The surface covered by this binder combines short strands with exposed loops, and offers hydroxyl groups, lysines and aromatic rings. It belongs to a DUF5655 domain-containing protein from Bacteroidota, possibly as one domain of a longer chain. The binder is a nanobody of 118 residues, numbered sequentially along the chain rather than by an antibody scheme. All structures and outcomes described here are computed predictions, and none has been checked by experiment.

Target sequence: MWTCSYCNTDFVKDNQKHSCNERTMVDHFKGKSATTITLYKHFIAELKKIGEFQIHPTKTFIMFSAGKNFAWVHRLGKDYVDITFYFDEAHEDNLCFYKIARVPGSTQHNHYFRMMANEDVNEEVKKFMKMAMDRVVQ

Starting nanobody: QVQLVESGGGLVQAGGSLRLSCAASGSDFEDYMIGWYRQAPGKQRDFLAVITIDGDTYYADSVKGRFTISRDNAKNTAYLQMNSLKVEDTAVYYCAASLGNSADPGYWGQGTQVTVSS

Structure prediction before any mutation:
Amino acid sequence: MWTCSYCNTDFVKDNQKHSCNERTMVDHFKGKSATTITLYKHFIAELKKIGEFQIHPTKTFIMFSAGKNFAWVHRLGKDYVDITFYFDEAHEDNLCFYKIARVPGSTQHNHYFRMMANEDVNEEVKKFMKMAMDRVVQ
Amino acid sequence: QVQLVESGGGLVQAGGSLRLSCAASGSDFEDYMIGWYRQAPGKQRDFLAVITIDGDTYYADSVKGRFTISRDNAKNTAYLQMNSLKVEDTAVYYCAASLGNSADPGYWGQGTQVTVSS
């Protein structure tokens, strides 16, 4: 078993050729503050405590999947990280989400969370992180 | 930035089929949810179908079962297959792109006319 250091995907064959997409984590982090990178790494560490997932950077986003996408980083800002979660209903009574938007024609709702400090990943957010992952893990 | 160009519209008899294409320019097509909308004269623009960045598809009730949305990220193109066309499907058809799975399209094509004759 071999785990790619870029996409965190496991393969049977060592150094197996695969597409990690056209952008790397290095490109996303270029020009970002140490604070922003620390926030991202803390979110990943907390997400790893919940379950197994893959990281899939695209040109614009850093996608998190467990067979299917369940969340993504949509912005690495100036000393913050914006993360979006997928749910099948709107969780409007939760202060951790600054925006909720429904995908047209569906029940899928994008929930937008801004992480400005490590402690913003609190018990409420961890509950939603687990819910988002559980939604796609079968 | 993405620019969208629709094609494949035209005149078709009721009961017929037509396939619309939405060709995108830009290097980040895979990061956009693609939708199809239509507007008949004097009416508001109606949602028809979307395909998410994950490949999930959703349809308005009025076209479910008759229309199929698809995408080919390698060709930077999305498609709308329209079967069992009716006179009331006559409209200008637009594709639209939303960065990520955003609810609000940021980019629109110029439109392609579909006319269904009885």

Of the nanobody's binding loops, CDR1 lies against target residues Thr58 to Phe61. CDR2 reaches the target's Met63, Lys68, Asn69 and Tyr86 and its loop from Val103 to Ser106, while CDR3 meets Thr60, Phe61, Tyr86 and Asn110. Every mutation is made in the nanobody, and each mutant is compared with the working design, the best one up to that point.

The first mutant combines Asp31 to Thr, Asp54 to Trp and Tyr58 to Lys, and is predicted to bind far worse. In the starting design, Asp31 hydrogen-bonds to the target's Thr58 and Thr60, Asp54 hydrogen-bonds to Asn69 and Tyr86, and Tyr58 rests on the Val103 loop. The mutant has no reliable placement on the target, and the loss cannot be assigned to any one mutation.

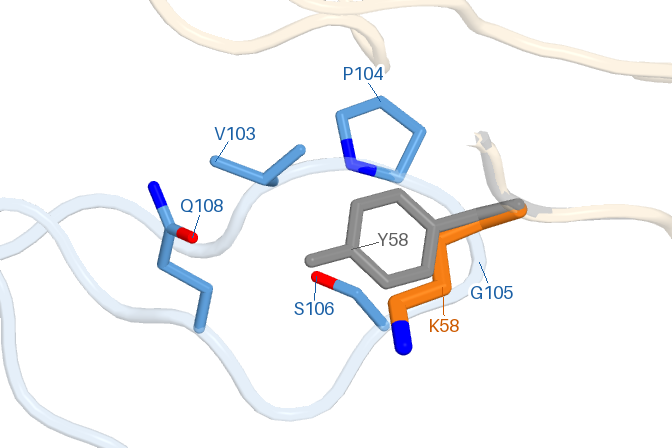
Tyr58 to Lys, overlaid on the earlier pose beside target residues Val103 to Ser106 and Gln108, with the old side chain gray, the new one orange and the target's residues blue. Here and below, any dashes link polar atoms that lie close in one sampled model; some don't hold up in repeat predictions, and the text doesn't count them.

Changing Ser27 to Gln in CDR1 leaves predicted binding about the same. The serine's hydrogen bond to the target's Lys59 gives way to a glancing contact, but the nanobody's Asp28 gains a salt bridge to that lysine, which may compensate. Ser27 is retained.

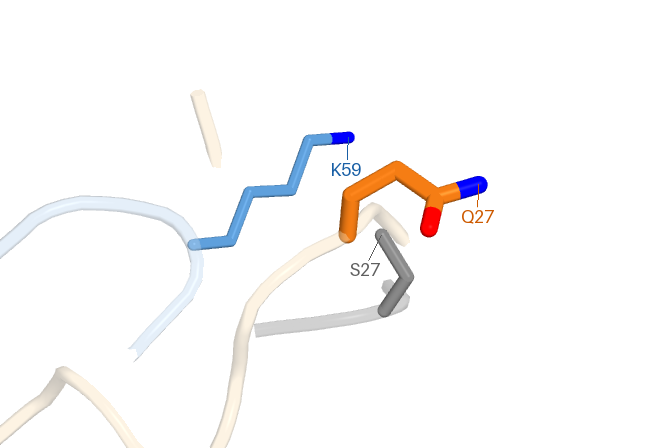
Ser27 to Gln, with target Lys59.

With Gly100 to Tyr in CDR3, the nanobody is far less likely to bind, by the model. Glycine only grazes the target's Phe61, and the tyrosine mutant finds no dependable pose. The loop may lack room for a ring here, or may need a backbone conformation that glycine adopts most easily.

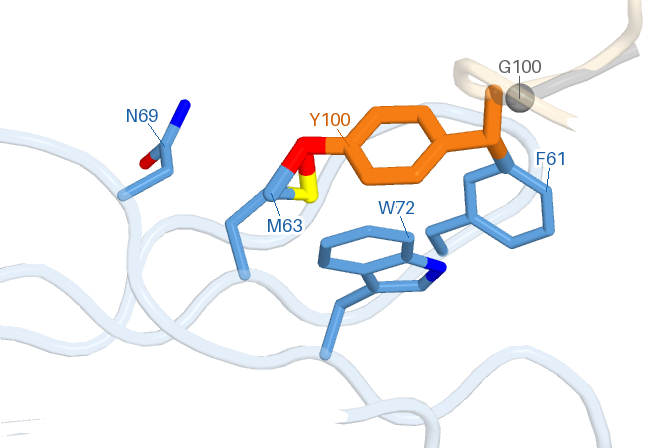
Gly100 to Tyr, with target Phe61, Met63, Asn69 and Trp72.

Together, Glu30 to Asp, Asp56 to Gly and Gly100 to Thr are predicted to impair binding severely. They shorten a side chain lying against the target's Thr58, remove a salt bridge to Lys68 and put a branched residue in place of the glycine. Any of these could explain why the complex is no longer modelled with confidence.

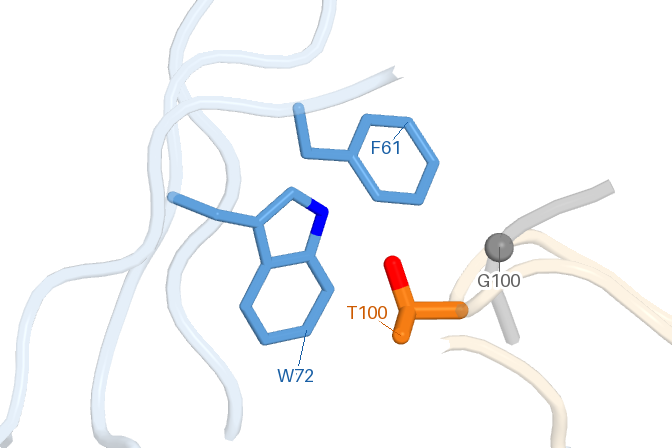
Gly100 to Thr, with target Phe61 and Trp72.

The mutant Ile34 to Met scores about level with the working design. Neither side chain at this CDR1 position makes lasting contact with the target, and the starting sequence stays in place.

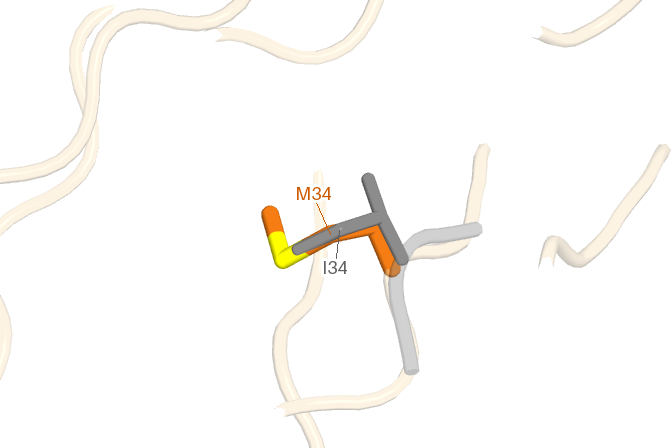
Ile34 to Met, with no target residue near enough to be drawn.

Next, Ile34 to Met is joined by Asp54 to Gln and Ser102 to Asp, and the mutant is predicted to bind much more tightly. Position 54 gives up its hydrogen bonds to the target's Asn69 and Tyr86. The longer, neutral glutamine instead lies against Lys68 and Tyr86 and hydrogen-bonds to Gln108. The nanobody's Asp56 also gains a hydrogen bond to Gln108 and its Ile53 reaches Trp72, although its Asn101 lets go of Tyr86. Met34 remains out of contact, and Asp102 only brushes the target's Tyr112. The contacts suggest a role for Gln54, but this mutant does not isolate it. All three mutations enter the working design.

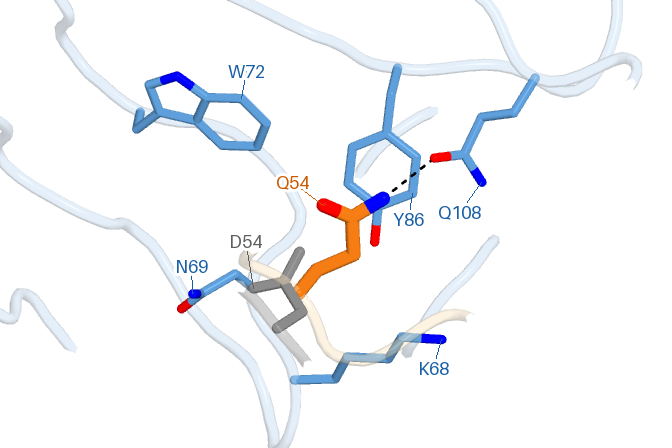
Asp54 to Gln, with target Lys68, Asn69, Trp72, Tyr86 and Gln108.

Replacing Asp28 with Tyr is predicted to weaken binding. Both residues lie against the target's Lys59, but tyrosine lacks the negative charge that complements it. In CDR2, Gln54 also loses its hold on Lys68, Tyr86 and Gln108, a distant effect that the local contacts do not explain.

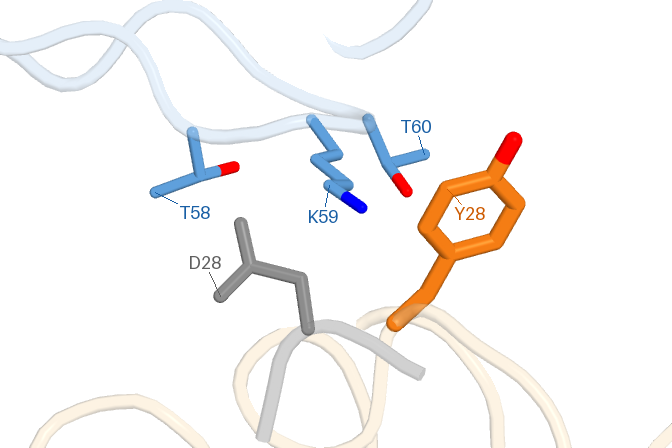
Asp28 to Tyr, with target Thr58, Lys59 and Thr60.

A mutant carrying Asp31 to Trp, Ile53 to Tyr and Tyr58 to His scores far below the working design. Its position on the target is uncertain. Large rings replace both the aspartate that bonds to the target's threonines and the isoleucine fitted against Met63 and Trp72, so crowding is plausible. Histidine may also fail to reach Gln108, with which Tyr58 now forms a hydrogen bond.

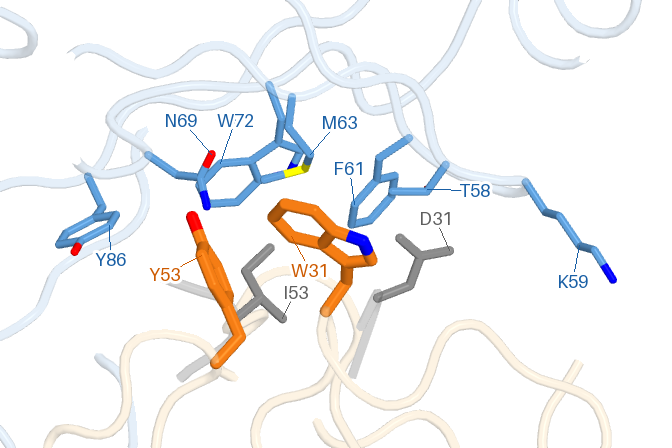
Asp31 to Trp and Ile53 to Tyr, with target Thr58, Lys59, Phe61, Met63, Trp72 and Tyr86.

The combination of Asp28 to Trp, Asp31 to Ile and Asn101 to Arg is far less likely to bind, by the model. No convincing pose emerges. CDR1 loses acidic groups near the target's Lys59, and isoleucine cannot make the side-chain hydrogen bonds of Asp31. Arginine adds bulk and charge where Asn101 lightly touched the target's Trp72, Val103 and Asn110.

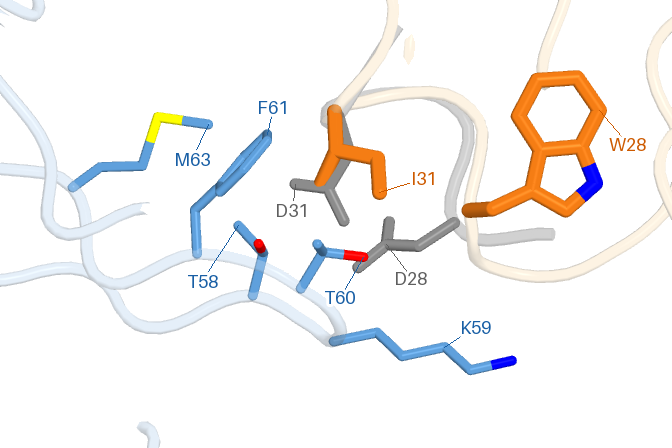
Asp31 to Ile and Asp28 to Trp, overlaid on the earlier pose beside target Thr58 to Phe61 and Met63.

When Asp31 to Glu accompanies Asp56 to Ile and Gly100 to Asp, predicted binding is much worse. Glutamate keeps the charge at position 31, though its extra carbon may carry the carboxylate past the target's threonines. Since the mutant also gives up Gly100 and the salt bridge to Lys68, and cannot be placed reliably, that idea remains untested.

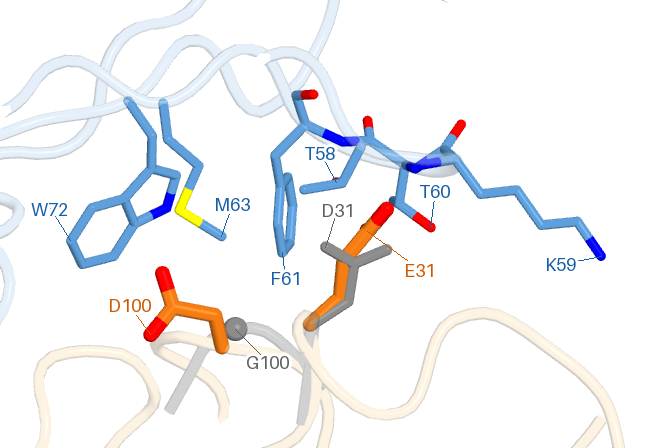
Asp31 to Glu and Gly100 to Asp, overlaid on the earlier pose beside target Thr58 to Phe61, Met63 and Trp72.

Asp31 to Met, Tyr58 to His and Gly100 to Ser give a mutant predicted to bind far more weakly. The model settles on no clear arrangement. Methionine cannot reproduce the aspartate's hydrogen bonds, and histidine offers the target's Val103 loop a smaller ring. With these changes present, the cost of a small side chain at position 100 is unknown.

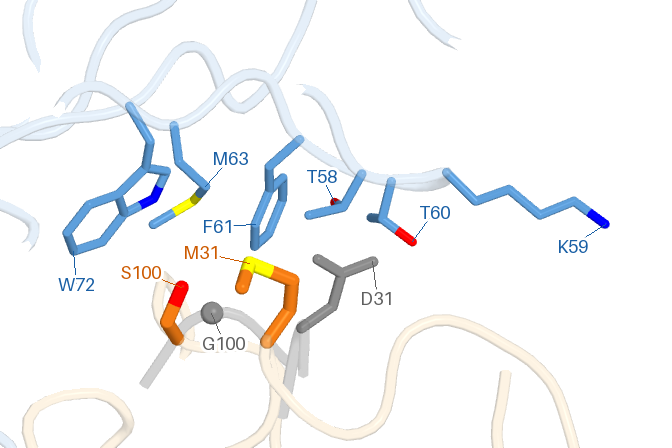
Asp31 to Met and Gly100 to Ser, with target Thr58 to Phe61, Met63 and Trp72.

On its own, Asp56 to Leu is predicted to impair binding. Aspartate forms a salt bridge with the target's Lys68 and a hydrogen bond with Gln108, whereas leucine, similar in shape but nonpolar, only skims Gln108. The nanobody's Gln54 loses both partners too, suggesting that the carboxylate helps organize this polar cluster.

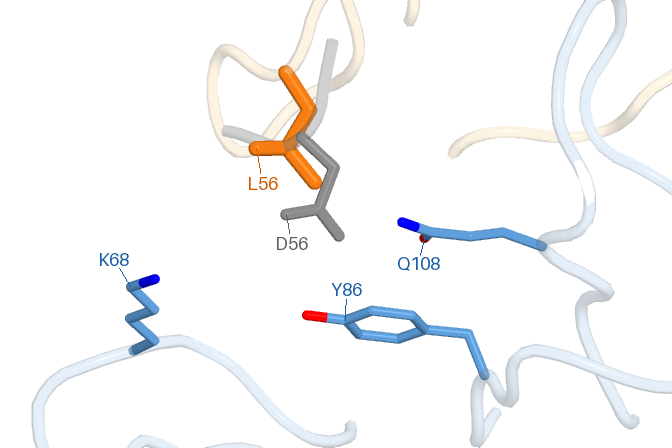
Asp56 to Leu, with target Lys68, Tyr86 and Gln108.

The conservative set Ile53 to Val, Tyr58 to Phe and Asn101 to Asp scores below the working design. The shorter valine no longer reaches the target's Met63 and Trp72. Phenylalanine still covers the Val103 loop but has no hydroxyl for Gln108, and the nanobody's Gln54 and Asp56 lose their bonds to that residue as well. Asp101 gains contact with Trp72 and a hydrogen bond to Tyr86, apparently too little to compensate.

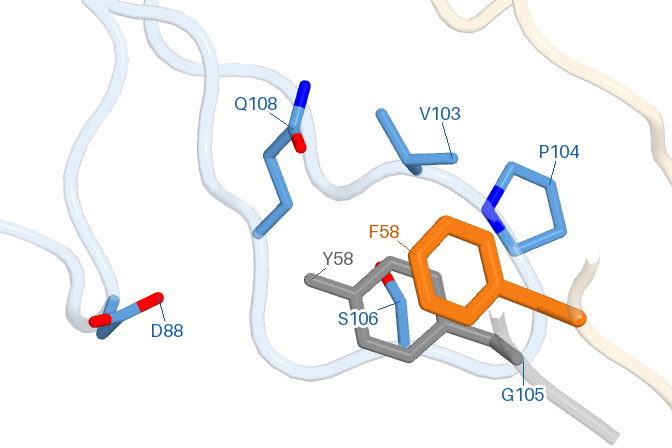
Tyr58 to Phe, with target Asp88, Val103 to Ser106 and Gln108.

Substituting Val50 with Pro in CDR2 is predicted to improve binding. Valine by now has only slight contact with the target's Val103 and Pro104, while proline sits against Gly105. The nanobody's Asp56 closes in on Gln108, and its Asn101 on Val103. The compact ring may fit well against a glycine, whose backbone is unshielded by a side chain. Pro50 joins the working design.

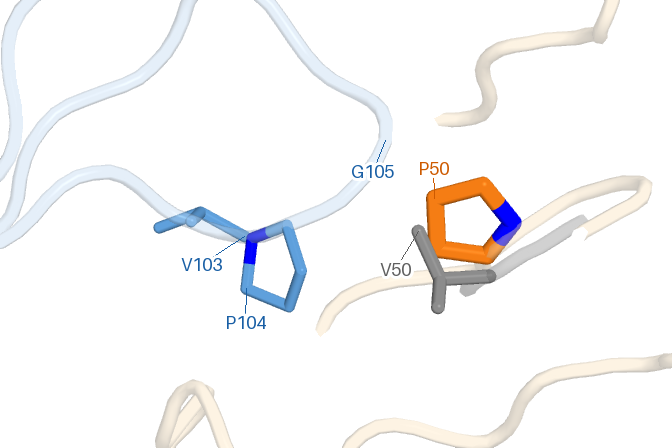
Val50 to Pro, with target Val103, Pro104 and Gly105.

Changing Gln54 to Asp, the starting residue, yields a mutant predicted to bind far worse. Glutamine touches the target's Lys68, Asn69 and Tyr86 and hydrogen-bonds to Gln108, but aspartate holds no steady contact. The pose shifts, and the nanobody loses contacts from Glu30 to His56, Met33 to Pro104 and Ile53 to Trp72. This single reversal supports a contribution from Gln54 to the earlier gain.

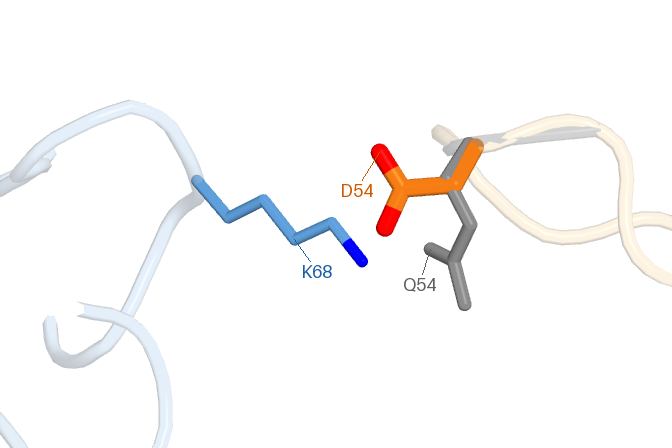
Gln54 to Asp beside target Lys68, with the previous binder overlaid on the new pose.

At the same position, Gln54 to Phe scores far below the working design. The ring lies against the target's Met63, Asn69, Trp72 and Tyr86, but cannot hydrogen-bond to Gln108, and the nanobody's Ile53 loses Trp72. Taken with the aspartate result, this suggests that the site needs both the reach and the amide of glutamine.

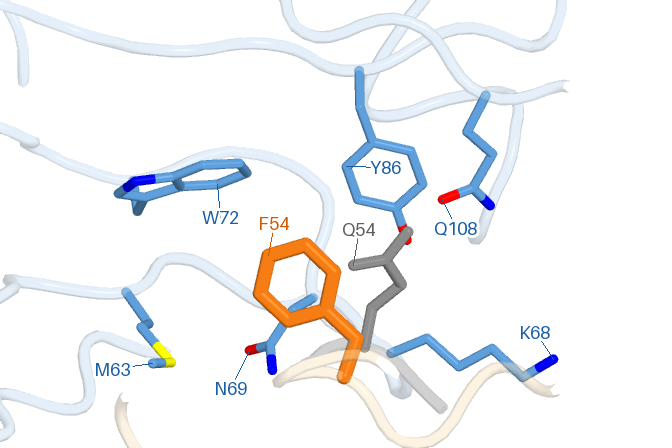
Gln54 to Phe, with target Met63, Lys68, Asn69, Trp72, Tyr86 and Gln108.

Making Asp31 to Ser, Tyr58 to Leu and Leu99 to Ser together is predicted to impair binding greatly. Ser31 keeps a hydrogen bond to the target's Thr58 but none to Thr60, although the nanobody's Asp28 steps in to bond with the Thr60 backbone. Ser99 gives up most of leucine's nonpolar contact with Thr60 and Phe61. Leu58 retains only Ser106, and CDR2's hydrogen bonds to Gln108 disappear, so the damage is probably shared.

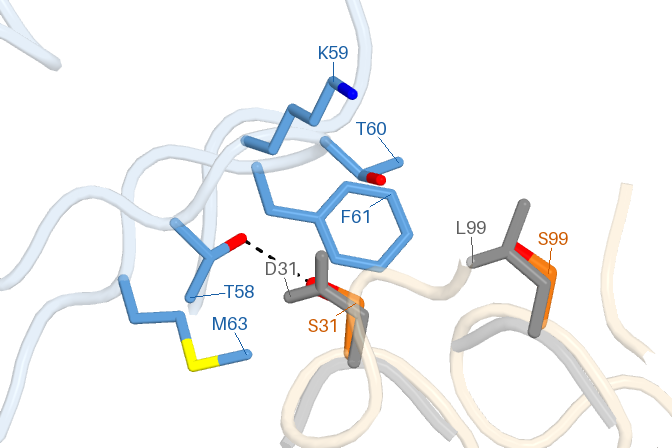
Asp31 to Ser and Leu99 to Ser, with target Thr58 to Phe61 and Met63.

With Asp102 to Arg in CDR3, the nanobody is predicted to bind much more weakly. Both residues make only marginal contact with the target, so direct interactions explain little. The nanobody's Ile53 loses Met63 and its Asp56 sits less closely on Gln108, perhaps because the added bulk or reversed charge alters how the binder is seated.

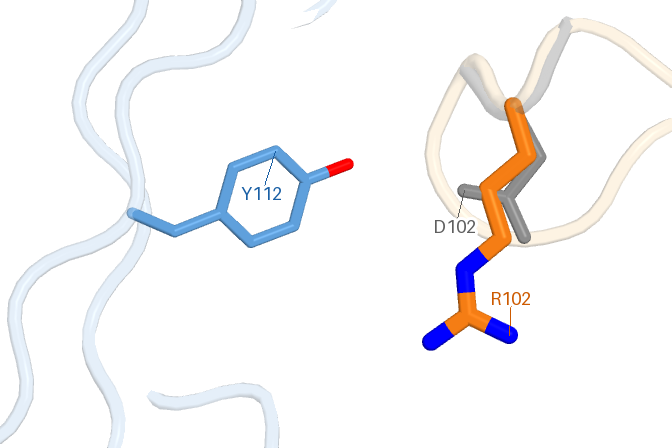
Asp102 to Arg, with target Tyr112.

The best design overall carries Ile34 to Met, Val50 to Pro, Asp54 to Gln and Ser102 to Asp. It is predicted to bind far better than the starting nanobody, and its interface is modelled with confidence.

Final nanobody: QVQLVESGGGLVQAGGSLRLSCAASGSDFEDYMMGWYRQAPGKQRDFLAPITIQGDTYYADSVKGRFTISRDNAKNTAYLQMNSLKVEDTAVYYCAASLGNDADPGYWGQGTQVTVSS

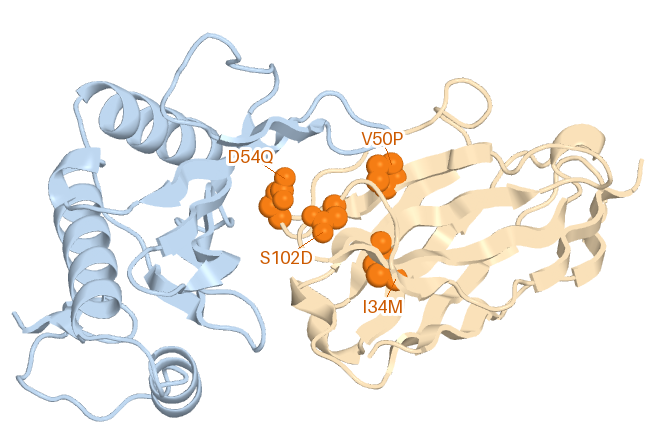
The final complex, with the target pale blue, the binder pale orange and the side chains that differ from the start shown as orange spheres.

For this target, the predictions favor a polar CDR2 cluster around Lys68 and Gln108: glutamine at binder position 54, aspartate at 56 and tyrosine at 58. Beside it, they favor Ile53 against the target's Met63 and Trp72, and Pro50 against Gly105. The target's Thr58 to Phe61 loop is best served by an acidic residue at binder position 28, the hydrogen-bonding Asp31 and the nonpolar Leu99. The evidence for positions 31, 53, 58 and 99 rests on contacts and combined mutations, and is therefore less direct. In CDR3, the model prefers keeping Gly100 and Asp102, while positions 27 and 34 tolerate the substitutions tried. The changes it disfavors on their own are an aromatic ring at 28, 54 or 100, a return to aspartate at 54, leucine at 56 and arginine at 102.